User: The target is PqqD, a pyrroloquinoline quinone biosynthesis protein from Streptomyces: MNGAPARCWRLRRGVRLGHDPVRRTPVLLHPEGVLLLNETAAAILRVCQDTAGAAEIEDVLAERYDTVDTEEVEAFLAALAARHLLEPVTSAQTSAPGGAGPESGRHCGG

The starting design is a 77-residue minibinder: MEISLIDDLIEFFKKNGFEEQAEILKEYKEEYGNSGLMDFLKEKGFKEHIKIVKEQAKIEGDELLLMMAEYLEDNIN

How does it sit on the target?

Reply: The structures and effects described here are all computed predictions, with no binding measurements behind them. The binder's N-terminal stretch pairs backbone to backbone with target Glu32, Val34 and Leu36, while its Glu2 reaches target His30 and Arg83. Its fifth helix lies across the target's sheet and neighbouring loops, presenting Leu64, Met67, Met68, Tyr71 and Asp74.

User: Does Leu64Lys reduce the binder's affinity?

Reply: Yes, predicted affinity falls sharply against the starting design, which remains our reference. Leu64 rests against target Asp20. Lysine might seem a natural partner for that acid, but the mutant has no reliable placement, so no salt bridge can be claimed.

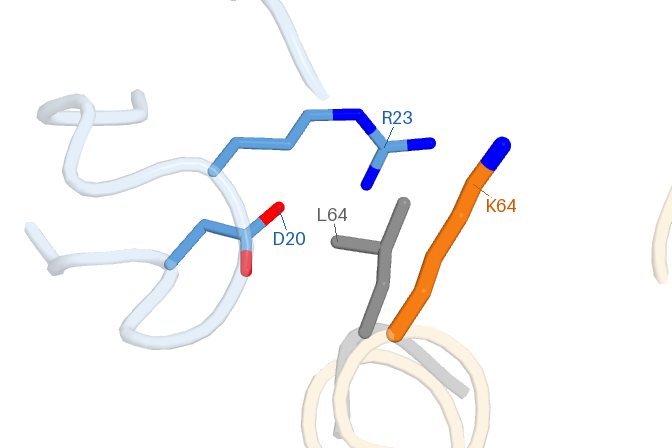
Leu64Lys overlaid on the earlier design's pose near Asp20 and Arg23, with the old side chain gray, the new one orange and target residues blue. Each close-up shows one of several predicted models, with close polar atoms joined by dashes; the text goes by what most predictions agree on, which may be fewer bonds.

User: Does Tyr71Ser help or hurt?

Reply: It is predicted to hurt badly. Tyr71 hydrogen-bonds to the backbone of target Gly14 and nestles against Leu29, His30 and Pro31. Serine is probably too short to span that patch, and no convincing complex emerges.

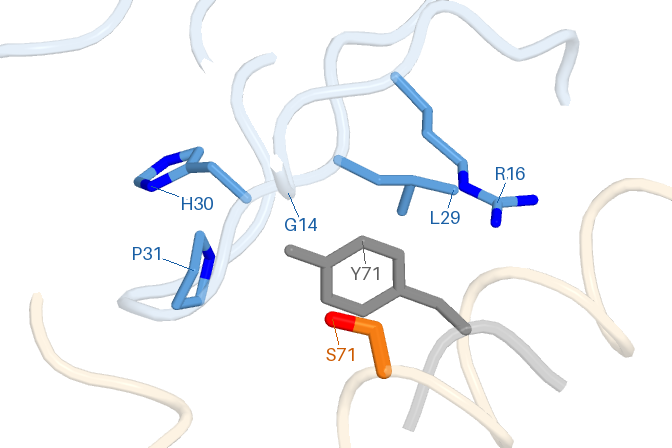
Tyr71Ser beside target Gly14, Arg16, Leu29, His30 and Pro31.

User: If the Glu2Ala mutant were made, would it lose grip?

Reply: Yes, its modelled grip loosens greatly, and its position becomes uncertain. Glu2, on the binder's strand, forms a salt bridge with target Arg83, hydrogen-bonds to His30 and touches Leu35. Alanine can supply neither polar interaction, which may explain the loss.

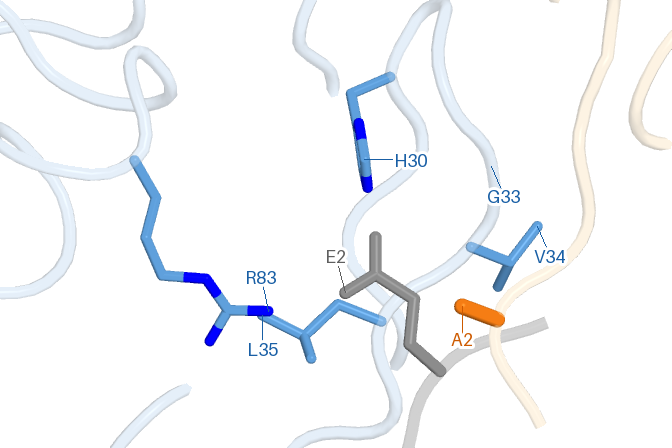
Glu2Ala near target His30, Leu35 and Arg83.

User: Would Ile3Val with Ser4His be a stronger or weaker candidate?

Reply: Much weaker, by prediction. On the binder's strand, Ile3 pairs with the backbone of target Val34, while Ser4 grazes target Glu32 and Gly33. The mutant cannot be placed dependably, and neither mutation can be blamed alone.

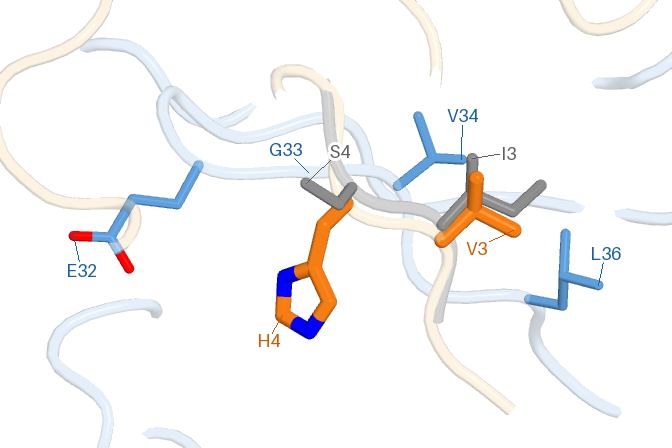
Ile3Val and Ser4His alongside target Glu32, Gly33, Val34 and Leu36.

User: Do Met1Gln and Leu5Phe together reduce affinity?

Reply: No, predicted affinity increases, and this mutant becomes the reference. Gln1 keeps methionine's backbone hydrogen bond and contact with target Leu36. Phe5, in the first helix, preserves leucine's contacts with target Glu32 and Gly33 and adds Pro31 and Val34. The broader ring plausibly covers this turn better, though the mutations are not tested separately.

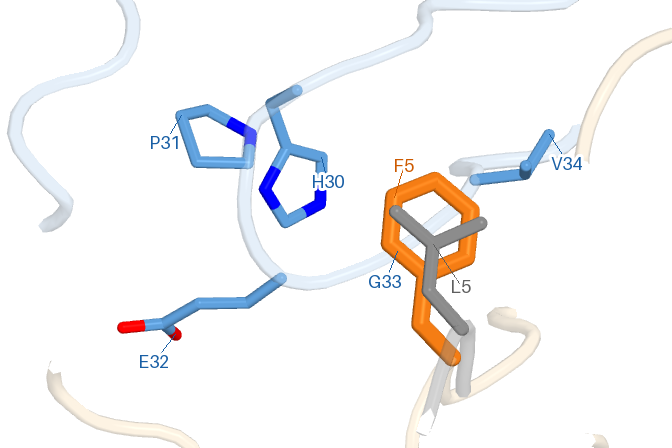
Leu5Phe against target residues His30 through Val34.

User: Is Asp74Trp helpful or harmful?

Reply: Harmful, in the prediction. Asp74 forms a salt bridge with target Arg16 in the starting design but only brushes it in the reference. Tryptophan also just brushes it, while binder Leu64 settles against target Asp20. Losing a negative charge near arginine may be the cost.

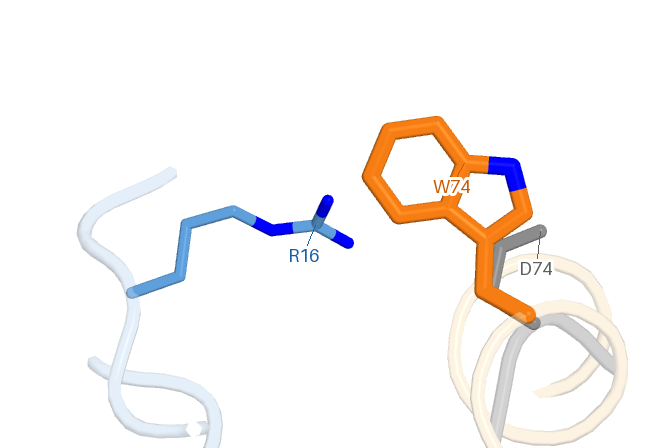
Asp74Trp next to target Arg16.

User: Would Tyr71Asn loosen the binder's hold?

Reply: Yes, the expected hold is far looser, with no trustworthy bound arrangement. The reference's tyrosine now also leans on target Arg16. Asparagine can form hydrogen bonds, but like serine it probably lacks the ring's reach and surface.

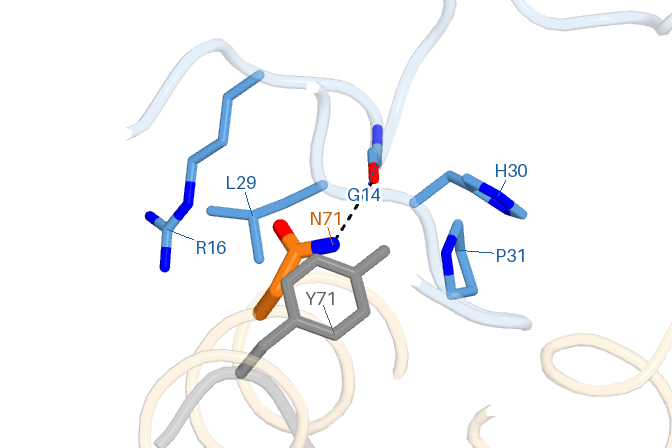
Tyr71Asn among target Gly14, Arg16, Leu29, His30 and Pro31.

User: Is Tyr71Asn combined with Asp74Gly stronger or weaker than the reference?

Reply: Far weaker, as modelled, and again without a settled position. Glycine removes the acid near target Arg16 and generally destabilizes helices. Its own effect is unclear, since Tyr71Asn alone already causes a large drop.

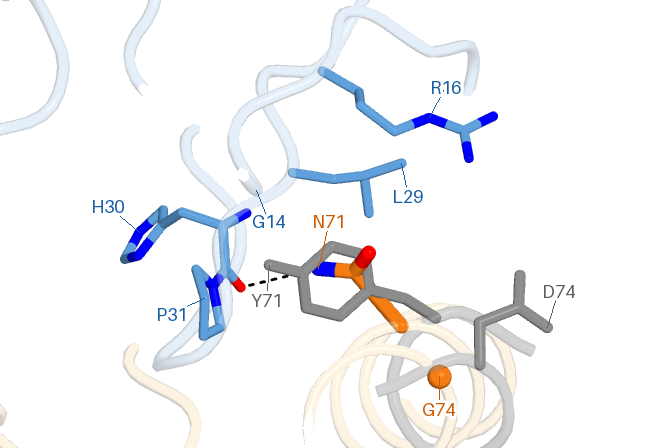
Tyr71Asn and Asp74Gly with target Gly14, Arg16, Leu29, His30 and Pro31.

User: Does Asp62Pro lower affinity?

Reply: Yes, computed affinity drops steeply, and the docking becomes unreliable. Asp62 sits in a binder loop with no lasting target contact, so contacts do not explain this. Proline might distort the approach to the fifth helix.

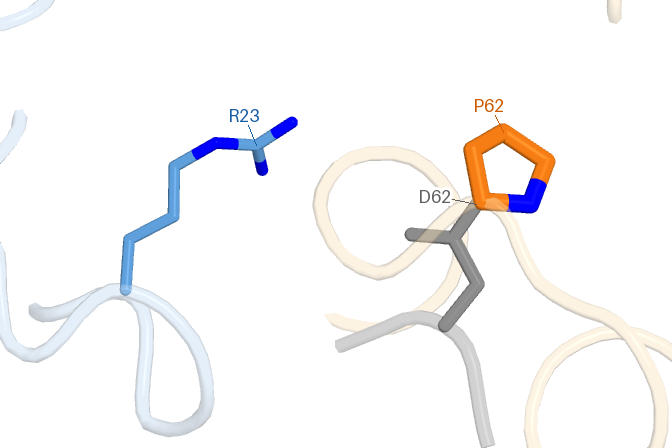
Asp62Pro shown with target Arg23.

User: Does Glu2Tyr with Leu64Met help or hurt?

Reply: The pair hurts predicted binding. Tyr2 keeps the hydrogen bond to target His30, adds another to the Glu32 backbone and spreads along Gly33 to Leu35, but loses the Arg83 salt bridge. Met64 presses on target Asp20, and binder Gly36 gains a backbone hydrogen bond to target Glu32. The added contacts may not repay the lost charge pairing, though either mutation could contribute.

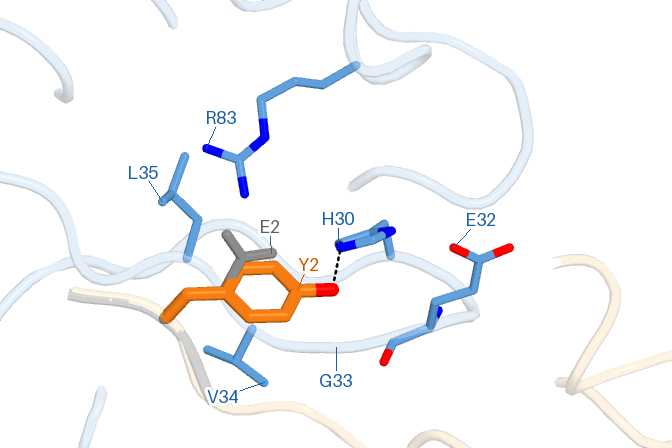
Glu2Tyr near target His30, Glu32, Leu35 and Arg83.

User: Would a Glu2Asn mutant lose grip?

Reply: Yes, a great deal of its predicted grip. Asn2 manages a hydrogen bond to target Arg83, but the salt bridge and the contacts with His30 and Leu35 disappear. Glutamate's length and charge both seem to matter.

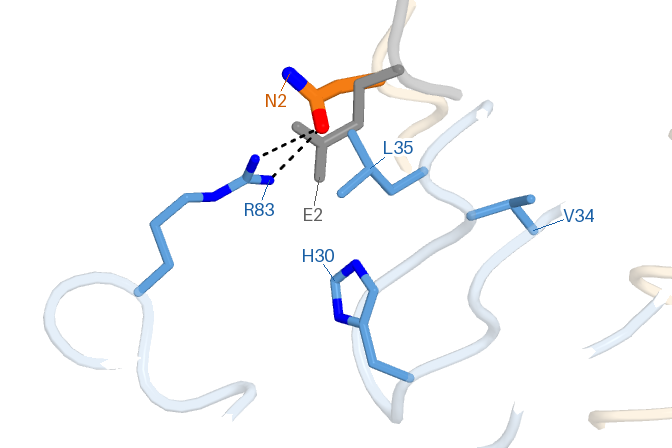
Glu2Asn beside target His30, Val34, Leu35 and Arg83.

User: Would Glu2Phe plus Tyr71Glu make a stronger or weaker candidate?

Reply: A much weaker one is expected, with no clear binding mode. The binder gives up both the carboxylate facing target Arg83 and the ring lying on target Leu29 and Pro31. Their shares of the loss cannot be separated.

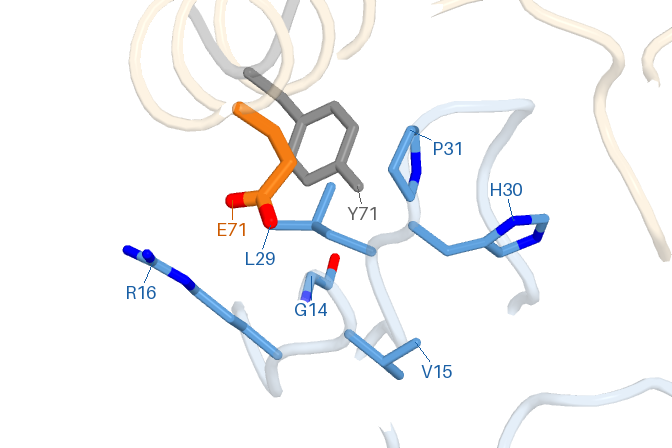
Tyr71Glu amid target Gly14, Arg16, Leu29, His30 and Pro31.

User: Does Gln1Val reduce affinity?

Reply: Yes, modelled affinity decreases. At the binder's tip, valine keeps the same backbone hydrogen bond and packing with target Leu36, so the contacts leave the decline unexplained.

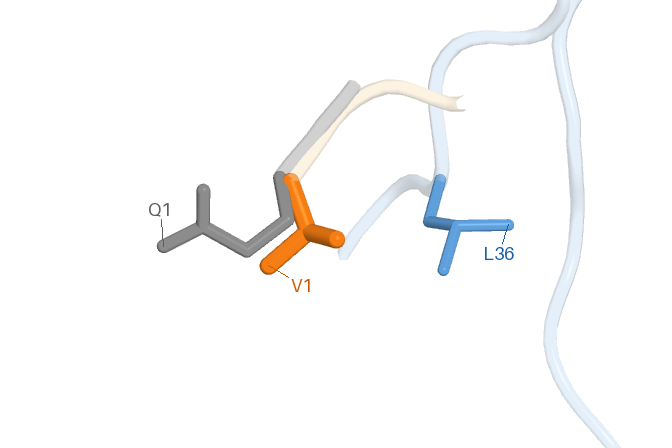
Gln1Val next to target Leu36.

User: Do Glu2Thr and Glu63Phe help or hurt?

Reply: Together they are predicted to hurt severely, leaving the binder's placement in doubt. Threonine lacks the charge to pair with target Arg83, and phenylalanine replaces a fifth-helix acid that touches target Val22. The result fits the other Glu2 mutants, but Glu63Phe may contribute too.

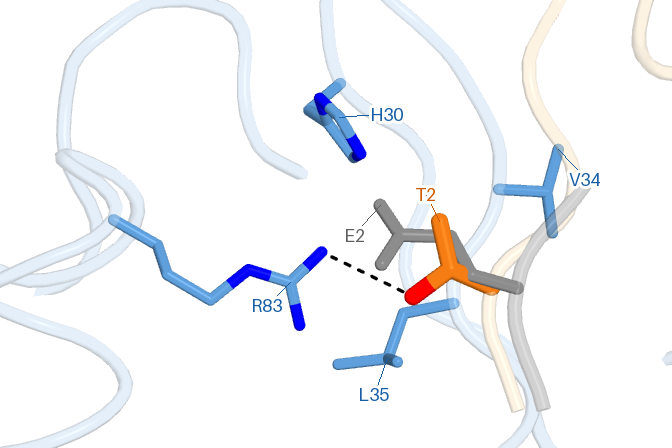
Glu2Thr with target His30, Val34, Leu35 and Arg83.

User: Would Met38Phe weaken the binder's grip?

Reply: Yes, the computed grip loosens. Either side chain reaches target Pro31 from the third helix, but in the mutant, binder Met67 loses touch with target Val27. The rigid ring may shift the packing nearby.

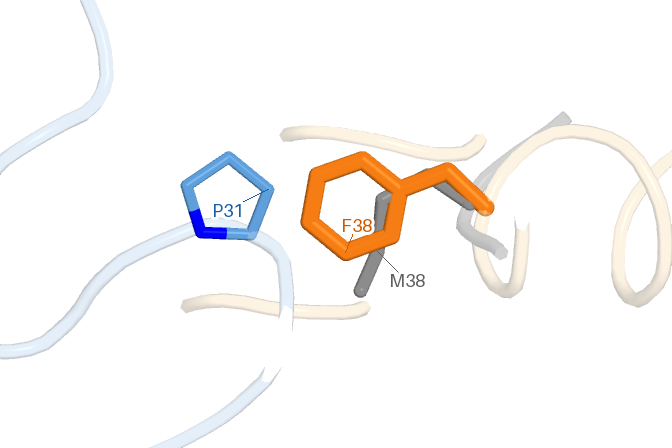
Met38Phe against target Pro31.

User: Would Asn75Met be a stronger or weaker candidate?

Reply: Stronger, by prediction, and it becomes the reference. Asn75, on the fifth helix, has no persistent target contact, whereas methionine reaches target Gly14. Binder Ile3 and Leu64 also gain packing against target Val34 and Asp20 respectively, and binder Tyr71 adds a hydrogen bond to the target's His30 backbone. The longer, nonpolar side chain may help seat the whole binder.

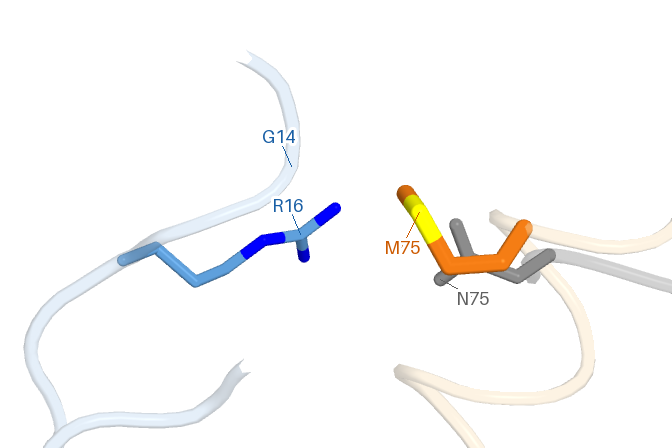
Asn75Met near target Gly14 and Arg16.

User: Do Ser35Glu and Met38Gln reduce affinity?

Reply: Yes, predicted affinity falls far below the reference. Binder loop position 35 still skims target Glu32, and Gln38 still meets target Pro31, so the contacts reveal no cause. Repulsion between the acids or a polar amide against proline could be responsible.

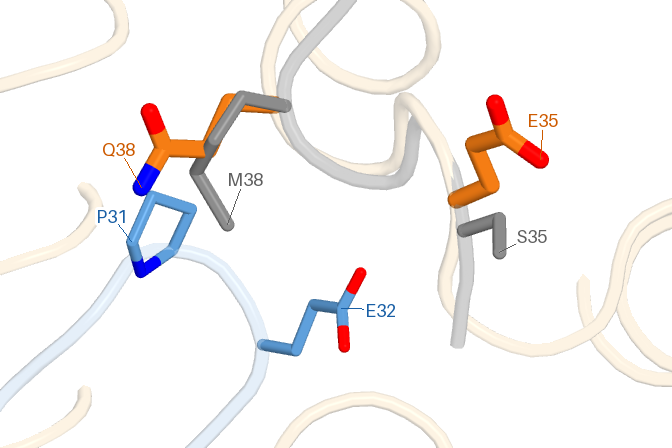
Ser35Glu and Met38Gln beside target Pro31 and Glu32.

User: Which design comes out best overall?

Reply: The one carrying Met1Gln, Leu5Phe and Asn75Met, which has a confidently modelled interface and is predicted to bind far better than the start: QEISFIDDLIEFFKKNGFEEQAEILKEYKEEYGNSGLMDFLKEKGFKEHIKIVKEQAKIEGDELLLMMAEYLEDMIN

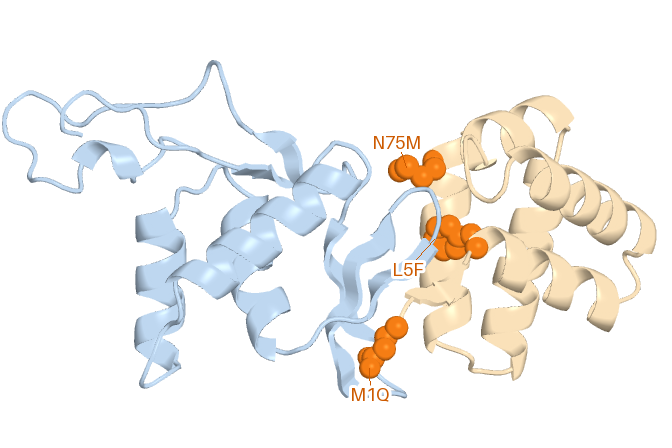
The final complex, with the target pale blue, the binder pale orange and side chains that differ from the start as orange spheres.

User: What does this target want from a binder?

Reply: The predictions favor an N-terminal stretch paired with the target's backbone from Glu32 to Leu36, with glutamate at binder position 2 to engage target His30 and Arg83. They also favor tyrosine at 71, offering a ring for target Leu29 and Pro31 along with hydrogen bonds to the nearby backbone.

Around those anchors, they prefer phenylalanine at 5 together with glutamine at 1, methionine at 38 and 75 for flexible nonpolar packing, leucine at 64, and aspartate at 74 near target Arg16. Binder Met67 and Met68 cover the target's hydrophobic sheet, though alternatives there are untested.

They argue against neutral replacements for Glu2, small polar residues at 71, lysine at 64, proline at 62, valine at 1, phenylalanine at 38 and tryptophan at 74, as well as the pairs Ile3Val with Ser4His and Ser35Glu with Met38Gln.